# Side-chain swaps in a nanobody designed against an ImmA/IrrE family metallo-endopeptidase

The target is a bacterial metallo-endopeptidase of the ImmA/IrrE family.

Target sequence: MDPVQVAADWGLKVAVEEFGDAARAVAAEYDPRLKTIRVNARVLGDRCDAAGTLAACVAHELYHHLEHIGCVRSRPGGRQREALADAYARRYFDLAVDPAQVRRTLER

Starting nanobody, numbered sequentially along its chain: QVQLVESGGALVQPGGSLRLSCAASGFDFPNQYIRWYRQAPGKEREWVAGMVIKYGTESYEDSVKGRFTISRDDARNTVYLQMNSLKPEDTAVYYCNVGESLGYWGQGTQVTVSS

Predicted starting complex, target first:
């Protein structure tokens, strides 16, 4: 499954934006009001496989869409919740790029 | 073996249009995030536009939105920047880039907007 195609099938837009300095460590975000997954262009810049990196970010954010619509149980504590999103992404998509690695490169 | 070659820079009048080309070789073109940057004299290089080639996902710096359009020709491994409604502040050397920190840049092409 291609997570970008799945996003489109679920009625979600995928955008690439330059996040501001206050959000430089944020790889992507899910916006339920606008039905949009936004990926930080900074995360794509040094990647040999930028398309694969975009797909990994989208797959992670699809989990947050499932949380929003009530298909999965939302968990407190952001770190555990983000780990569940990464696990979802790895389980349901054949990703060339590990979504957890994307976030770690932004933090360092 | 990686090569990026920009072309199409010229002297144009304000309000004019120009199309830049970035011919790319030596890498897996669809997987890339290809970007245009520009650098005016005495200023830092600034990002202008980008595209994730496989998905055609476009991104633009705010000052060029609605005036500049990035596009691609997959058969020729080429990315274009169509620049409309050009202003004197668009005067710069324009570069295309893959892998910002890794340093695959073209030689640049000069765009001058002057009456």
């Amino acid at each position: 499954m291609d997570p970008v195609q799945v996003a489109a099938d679920w009625g979600l837009k995928v955008a690439v934006e330059e996040f501001g300095d206050a959000a430089r460590a944020v790889a992507a975000e899910y916006d339920p009001r606008l039905k949009t997954i936004r990926v930080n262009a900074r995360v794509l810049g040094d990647r040999c496989d930028a398309a694969g990196t975009l797909a990994a970010c989208v797959a992670h954010e699809l989990y947050h869409h499932l949380e929003h619509i009530g298909c999965v149980r939302s968990r407190p504590g952001g770190r555990q919740r983000e780990a569940l999103a990464d696990a979802y992404a790895r389980r349901y998509f054949d990703l060339a790029v590990d979504p957890a690695q994307v976030r770690r490169t932004l933090e360092r | 073996q990686v090569q990026l070659v920009e072309s199409g820079g010229a002297l144009v009048q304000p309000g004019g249009s120009l199309r830049l080309s970035c011919a790319a070789s030596g890498f897996d073109f669809p997987n890339q995030y290809i970007r245009w940057y520009r650098q005016a004299p005495g200023k830092e290089r600034e990002w202008v536009a980008g595209m994730v080639i496989k998905y055609g996902t476009e991104s633009y710096e705010d000052s060029v939105k609605g005036r500049f359009t990035i596009s691609r020709d997959d058969a020729r491994n080429t990315v274009y920047l169509q620049m409309n409604s050009l202003k004197p502040e668009d005067t710069a050397v324009y570069y295309c880039n893959v892998g910002e920190s890794l340093g695959y840049w073209g030689q640049g092409t000069q765009v001058t907007v002057s009456s």

Every structure here is computed, and every statement about binding is drawn from those models rather than from measurement.

## Step 1. Positions 54 and 101

The nanobody receives threonine in place of Lys54, in CDR2, and lysine in place of Ser101, in CDR3. Together the swaps are predicted to impair binding, and the starting design remains the current lead.

In the lead, Lys54 rests against the target's helical Ala51, while Ser101 hydrogen-bonds to the target's Asp46, partly through backbone atoms. The variant has no reliable placement on the target. Threonine may be too short to cover Ala51, or lysine may disturb the close approach to Asp46 despite its complementary charge.

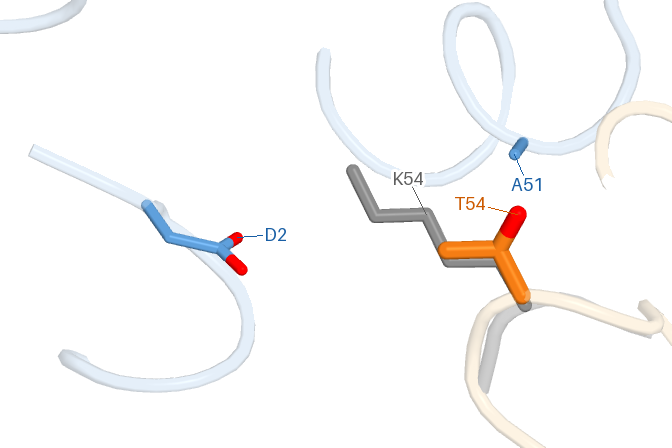
Threonine in place of Lys54 near the target's Asp2 and Ala51, with the old side chain in gray, the new one in orange and target residues in blue. Only one of the repeated predictions is pictured each time, with dashes for its possible hydrogen bonds; the text goes by what most predictions agree on, which may be fewer bonds.

## Step 2. Positions 31 and 54

Leucine in place of Asn31, in CDR1, is combined with aspartate in place of Lys54. The modelled interaction gets much weaker.

Asn31 lies against the target's Asp49, and its backbone hydrogen-bonds to the backbone of Ala50 and Ala51. With no trustworthy pose for the variant, the cause can only be inferred. Leucine puts a nonpolar group beside an acidic residue, and aspartate replaces the long chain that touched Ala51 with a short, negative one. Either could be responsible.

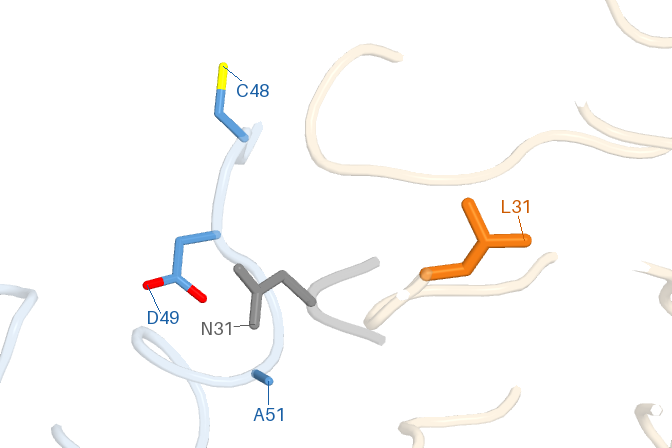
Leucine in place of Asn31, laid onto the earlier design's pose, with the target's Cys48, Asp49 and Ala51.

## Step 3. Positions 33 and 99

With serine in place of Tyr33, in CDR1, and leucine in place of Gly99, in CDR3, the design comes out far behind in the prediction.

Tyr33 sits against Ala41 and Leu44 on a target helix, whereas Gly99 only grazes Gly45 and Asp46. The variant's orientation is uncertain. Serine would leave most of that nonpolar patch uncovered, which is a plausible cause, although the accompanying leucine may also contribute.

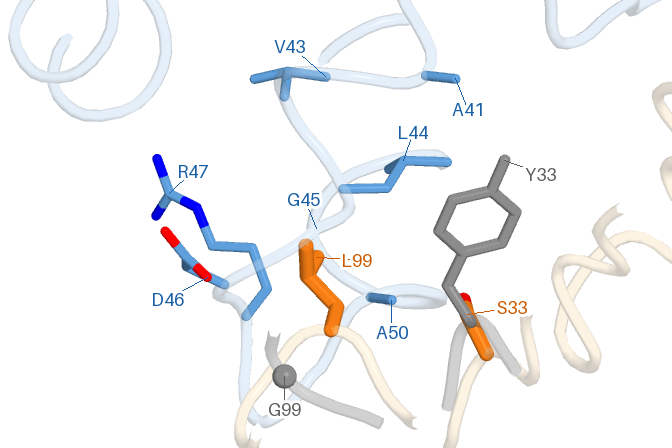
Serine in place of Tyr33 and leucine in place of Gly99, laid onto the earlier pose, with target residues including Ala41, Leu44, Gly45 and Asp46.

## Step 4. Positions 31 and 100

This step pairs leucine in place of Asn31 with serine in place of Glu100, in CDR3. It is predicted to impair binding severely.

The lead's Glu100 makes backbone hydrogen bonds with the target's Gly45 and Asp46, so both swaps fall on residues that bond through the main chain. Such bonds could in principle survive a new side chain, yet no dependable pose emerges. Leucine at 31 is shared with step 2, which casts suspicion on it without isolating its effect.

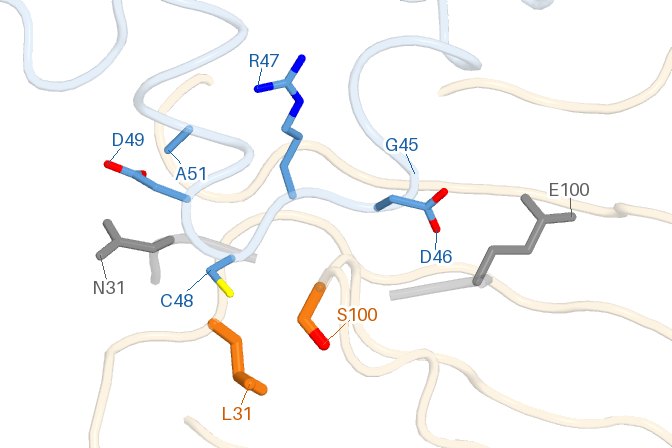
Serine in place of Glu100 and leucine in place of Asn31, laid onto the earlier pose, with target residues including Gly45, Asp46, Asp49 and Ala51.

## Step 5. Position 33

The only swap is arginine in place of Tyr33. The design falls far behind the current lead in the prediction.

The tyrosine's contacts with the target's Ala41 and Leu44 give way to an unresolved binding mode. Arginine is large enough to reach this surface, but its charged tip needs water or a polar partner, and these nonpolar side chains probably suit it poorly.

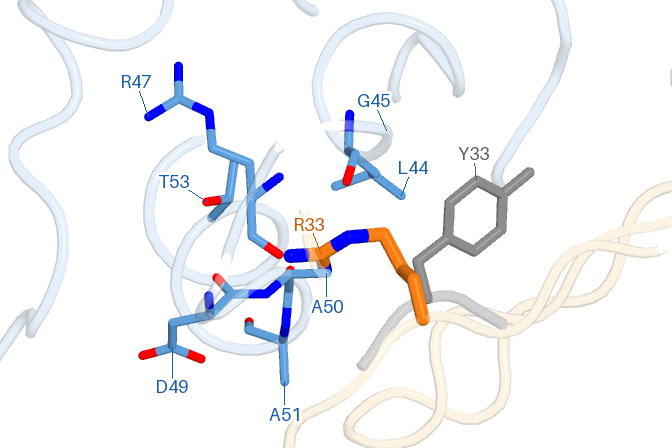
Arginine in place of Tyr33, laid onto the earlier pose, with target residues including Leu44, Gly45 and Ala50.

## Step 6. Position 33

Alanine in place of Tyr33, also made alone, leaves the modelled interaction much weaker.

Again the nanobody cannot be placed with confidence. Alanine adds no charge, but its methyl group can hardly cover the target's Ala41 and Leu44 as the ring does. Read with step 5, this suggests that the position needs both reach and a largely nonpolar surface.

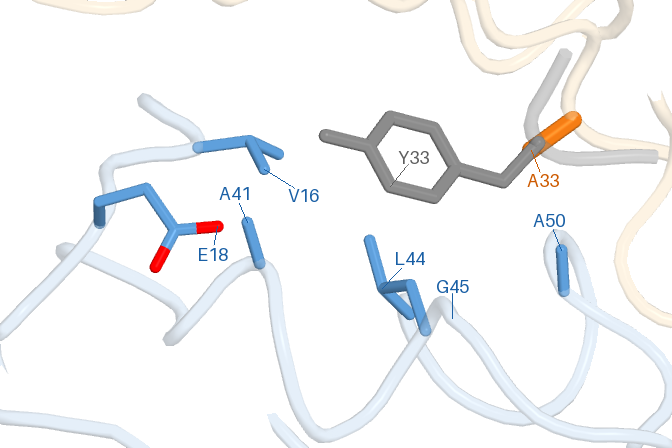
Alanine in place of Tyr33, with target residues including Val16, Ala41 and Leu44.

## Step 7. Position 102

Serine in place of Leu102, in CDR3, is predicted to improve binding, and this variant becomes the current lead.

Both leucine and serine only brush the target's Asp46, and the neighbouring Glu100 and Ser101 actually lose their hydrogen bonds to it. The contacts therefore do not explain the gain. A small polar residue may simply be better suited than leucine to a loop position beside an acidic group.

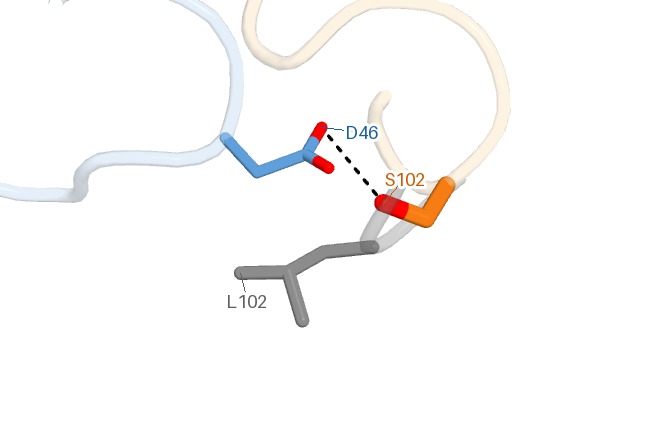
Serine in place of Leu102, with the target's Asp46.

## Step 8. Positions 33 and 100

Arginine in place of Tyr33 is tried on the new lead, together with lysine in place of Glu100. The modelled interaction weakens sharply.

Here there is a pose to inspect: Arg33 meets the target's Leu44 as tyrosine did, and Lys100 meets Gly45 as glutamate did. The unchanged partners do not account for the loss. Step 5 makes arginine the likelier cause, though the charge reversal at 100 may add to it.

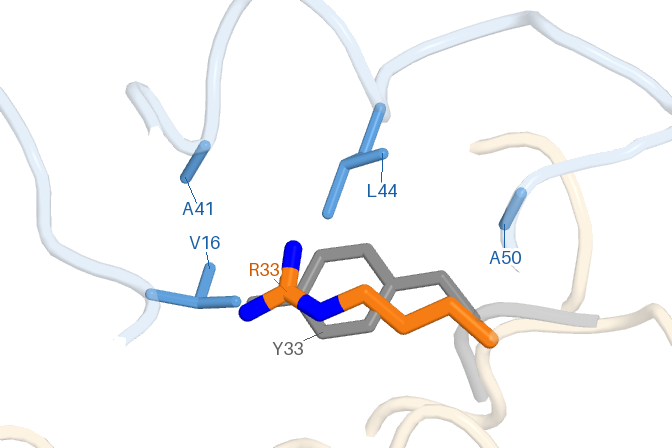
Arginine in place of Tyr33, with the target's Val16, Ala41, Leu44 and Ala50.

## Step 9. Positions 33 and 55

Methionine goes in place of both Tyr33 and Tyr55, the latter in CDR2. This design comes out far behind in the prediction.

In the lead, Tyr33 touches the target's Leu44. Tyr55 lies across Asp2, Val4, Ala51 and Leu54 and hydrogen-bonds to Asp2, a good use of a nonpolar ring with a polar tip. Methionine keeps the nonpolar character but has neither ring nor hydroxyl. The variant lacks a credible pose, and this step cannot apportion the loss between the two sites.

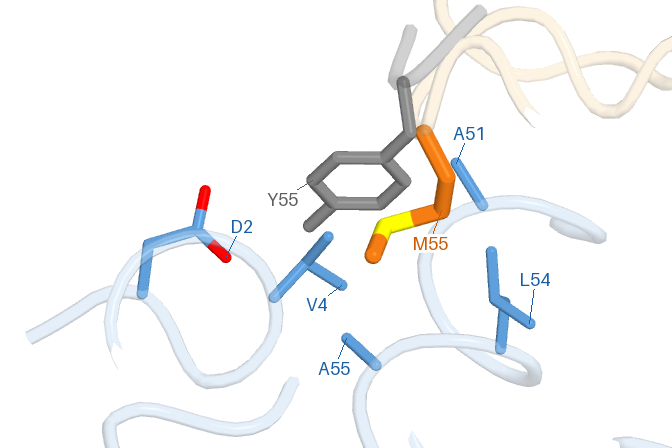
Methionine in place of Tyr55, laid onto the earlier pose, with target residues including Asp2, Val4, Ala51 and Leu54.

## Step 10. Positions 52 and 59

CDR2 receives lysine in place of Val52 and leucine in place of Ser59. The pair is predicted to impair binding greatly.

Val52 fits against the target's helical Ala51 and Leu54, and Ser59 against Val16 on a strand. No settled arrangement is found for the variant. Lysine could force a charge into a nonpolar contact, and leucine could crowd a site that serine already reaches.

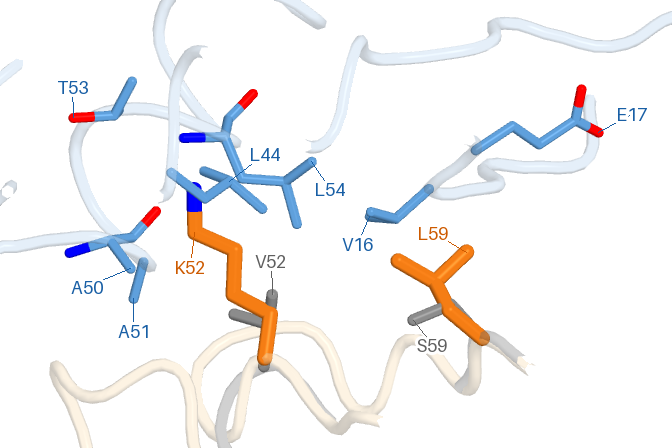
Lysine in place of Val52 and leucine in place of Ser59, laid onto the earlier pose, with target residues including Val16, Ala51 and Leu54.

## Step 11. Positions 57 and 99

With isoleucine in place of Thr57, in CDR2, and arginine in place of Gly99, the modelled interaction gets stronger. Both swaps are carried into the current lead.

Threonine touches the target's Ala15 and Val16; isoleucine keeps these and extends to Val14 and Leu54. Arg99, like glycine before it, only skims Gly45 and Asp46. Elsewhere, the nanobody's Arg35 closes against Gly45, Glu100 and Ser101 recover backbone hydrogen bonds to Asp46, and Val52 loses Leu54. Wider nonpolar coverage by isoleucine is an attractive explanation, but arginine's charge near Asp46 may also help.

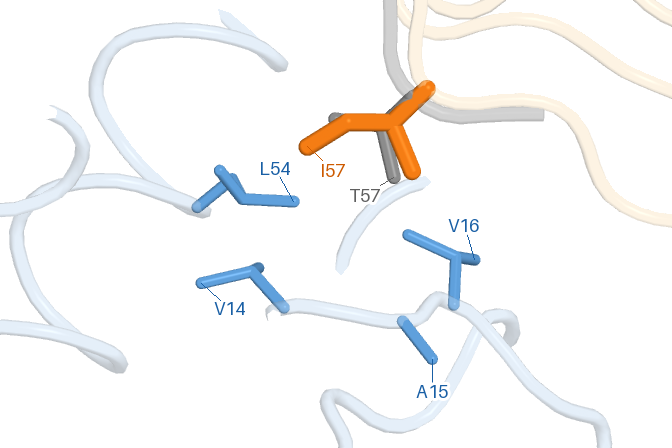
Isoleucine in place of Thr57, with the target's Val14, Ala15, Val16 and Leu54.

## Step 12. Positions 32 and 103

Lysine in place of Gln32, in CDR1, accompanies methionine in place of Gly103, in CDR3. The variant comes out ahead in the prediction and becomes the current lead.

Lys32 preserves glutamine's hydrogen bond to the backbone of the target's Cys48. Met103 lightly touches Gly45 and Asp46, where glycine had no lasting contact. The nanobody's Tyr33 gains Gly45, while Asn31 loses its contact with Asp49, Ile57 that with Leu54, and Glu100 its backbone bond to Asp46. This mixed exchange gives no clear explanation, though added positive charge may suit a stretch containing Asp46 and Asp49.

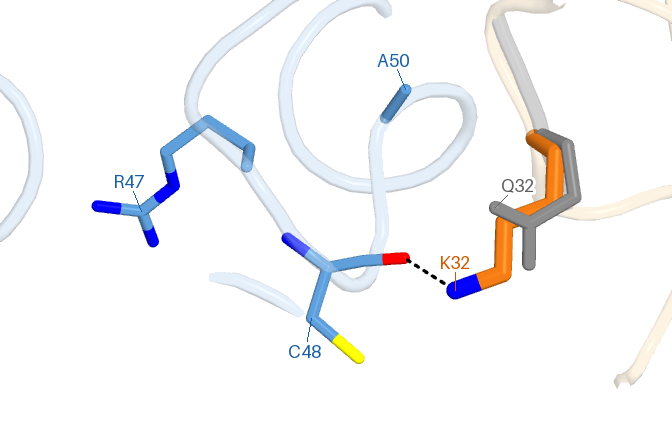
Lysine in place of Gln32, with the target's Arg47, Cys48 and Ala50.

## Step 13. Positions 35 and 57

The swaps are glutamine in place of Arg35, in CDR1, and tyrosine in place of Ile57. Predicted binding is about the same, so neither is kept.

Arg35 lies against the target's Gly45 and hydrogen-bonds to its backbone, whereas the shorter glutamine scarcely reaches it. Tyr57 retains isoleucine's contacts with Val14 and Val16 and adds Val4 and Leu54. A loss and a gain may cancel, or both effects may be small.

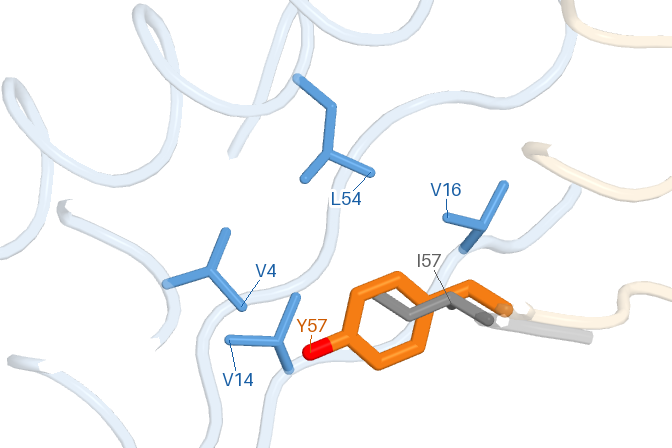
Tyrosine in place of Ile57, with the target's Val4, Val14, Val16 and Leu54.

## Step 14. Position 103

Tyrosine in place of Met103 leaves the modelled interaction essentially unchanged, and the current lead stands.

Methionine sits at the fringe of the target's Gly45 and Asp46, while tyrosine presses against Asp46 and hydrogen-bonds to it. The new bond brings no evident benefit, perhaps because it merely replaces bonds that both groups could make with water.

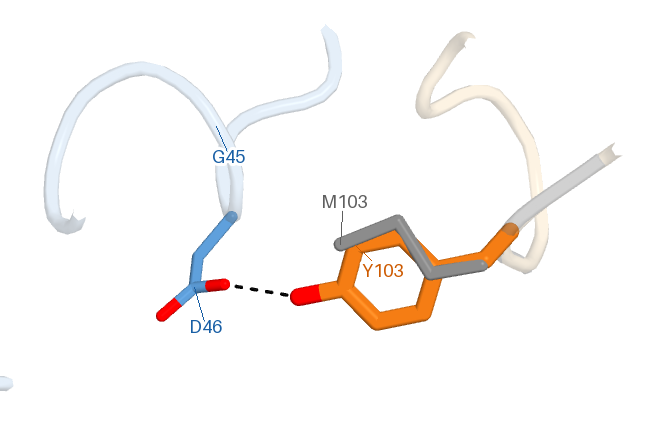
Tyrosine in place of Met103, with the target's Gly45 and Asp46.

## Step 15. Positions 57 and 99

Tyrosine in place of Ile57 is now combined with lysine in place of Arg99. The design draws about level in the prediction and is not adopted.

Tyr57 again adds the target's Val4 and Leu54. In the current lead Arg99 lies against Asp46 and Arg47, and lysine keeps both contacts and the positive charge. The nanobody's Val52 regains Leu54, while Tyr33 loses Val16. With step 13, this suggests that position 57 accepts a ring but gains little from the extra reach.

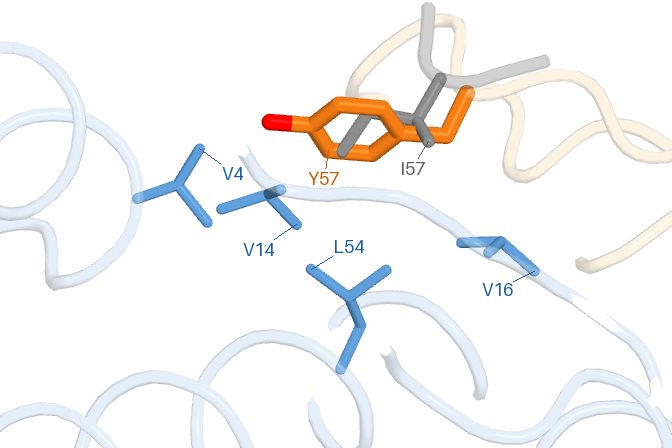
Tyrosine in place of Ile57, shown with Val4, Val14, Val16 and Leu54 of the target.

## Step 16. Position 33

Tryptophan in place of Tyr33 is predicted to impair binding, and the lead is retained.

Tryptophan covers the same target residues that tyrosine does in this lead: Val16, Ala41, Leu44 and Gly45. The differences lie nearby. The nanobody's Arg35 loses both its hydrogen bond and its packing with Gly45, and framework Trp47 loses the target's Glu18, although Ile57 gains Leu54. The larger ring may push neighbouring parts of the interface apart.

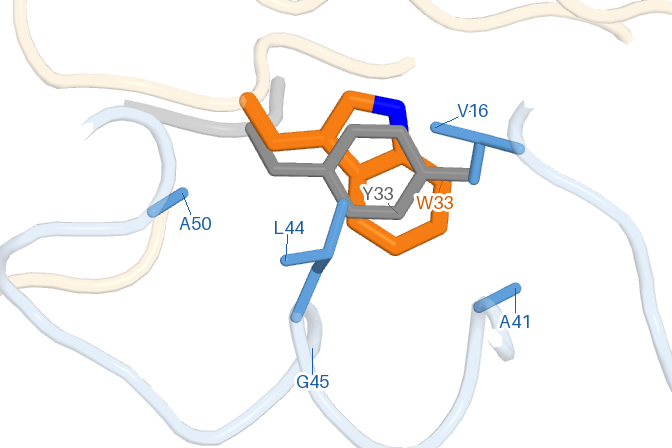
Tryptophan in place of Tyr33, with target residues including Val16, Ala41, Leu44 and Gly45.

## Step 17. Positions 33 and 100

With methionine in place of Tyr33 and alanine in place of Glu100, the modelled interaction is about as strong as before. The current lead does not change.

Met33 keeps the target's Ala41, Leu44 and Gly45 but misses Val16. Position 100 only grazes Cys48 with either side chain. The nanobody's Lys32 gains packing against Cys48, Arg35 forms a salt bridge with Asp46, and Val52 reaches Leu54. A ring at 33 is thus not indispensable here, although these gains may mask a cost. The result also points toward position 55 as the trouble in step 9, with the caveat that the lead was different then.

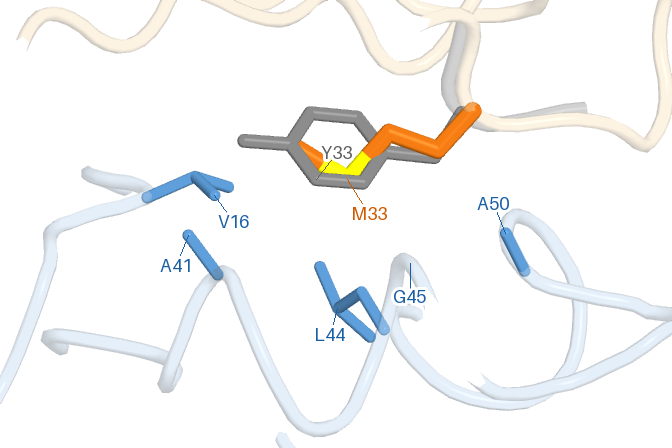
Methionine in place of Tyr33, with target residues including Val16, Ala41, Leu44 and Gly45.

## Step 18. Positions 33 and 55

Leucine in place of Tyr33, together with arginine in place of Tyr55, puts the design far behind in the prediction.

Leu33 retains only the target's Leu44. Arg55 forms a salt bridge with Asp2 and still touches Val4, but gives up Ala51 and Leu54. The nanobody's Val52 also loses Ala51, and Ile57 loses Val14. The salt bridge apparently cannot make up for so much lost nonpolar contact, though neither swap can be blamed alone.

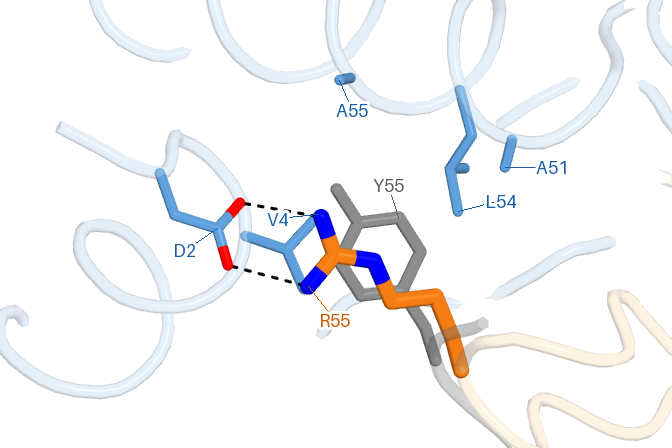
Arginine in place of Tyr55, with target residues including Asp2, Val4, Ala51 and Leu54.

## The resulting design

The best design overall is the lead from step 12, carrying Lys32, Ile57, Arg99, Ser102 and Met103. It comes out far ahead of the starting nanobody in the prediction, and its interface is modelled with confidence.

Final sequence: QVQLVESGGALVQPGGSLRLSCAASGFDFPNKYIRWYRQAPGKEREWVAGMVIKYGIESYEDSVKGRFTISRDDARNTVYLQMNSLKPEDTAVYYCNVRESSMYWGQGTQVTVSS

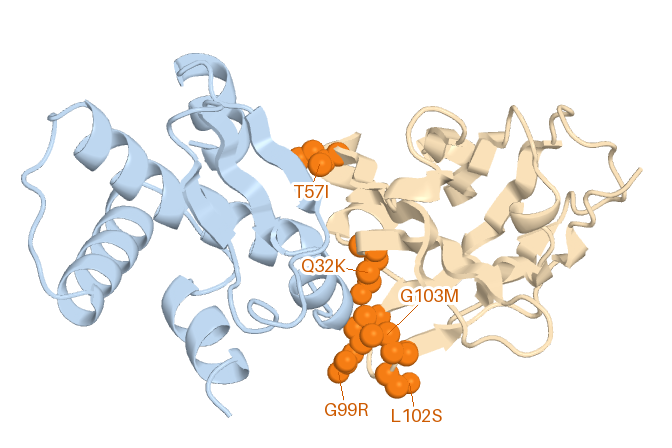
The whole final complex, with the target in pale blue, the nanobody in pale orange and the side chains that differ from the start as orange spheres.

## What this target wants from a binder

The predictions favor close coverage of the target's nonpolar surface. Nanobody position 33, facing Val16, Ala41, Leu44 and Gly45, is best served by tyrosine; methionine is tolerated in one combination, whereas alanine, arginine and tryptophan each impair predicted binding on their own. Tyrosine also suits position 55, where it covers Val4, Ala51 and Leu54 while bonding to Asp2. Position 57 accommodates isoleucine or tyrosine against Val14 and Val16. Val52 and Lys54, on Ala51, and Ser59, on Val16, are best kept, although they were only tested in paired swaps.

Along the target's stretch from Gly45 to Ala51, the favored design bonds to the backbone through Asn31, Lys32 and Arg35. It also holds a positive side chain at 99 beside Asp46, where lysine appears to serve about as well as arginine, and serine is preferred to leucine at 102.

The predictions argue against shrinking or overfilling position 33, placing charges on the nonpolar patches, and giving up broad packing for a salt bridge. An extra hydrogen bond or contact at the rim does not by itself promise stronger predicted binding.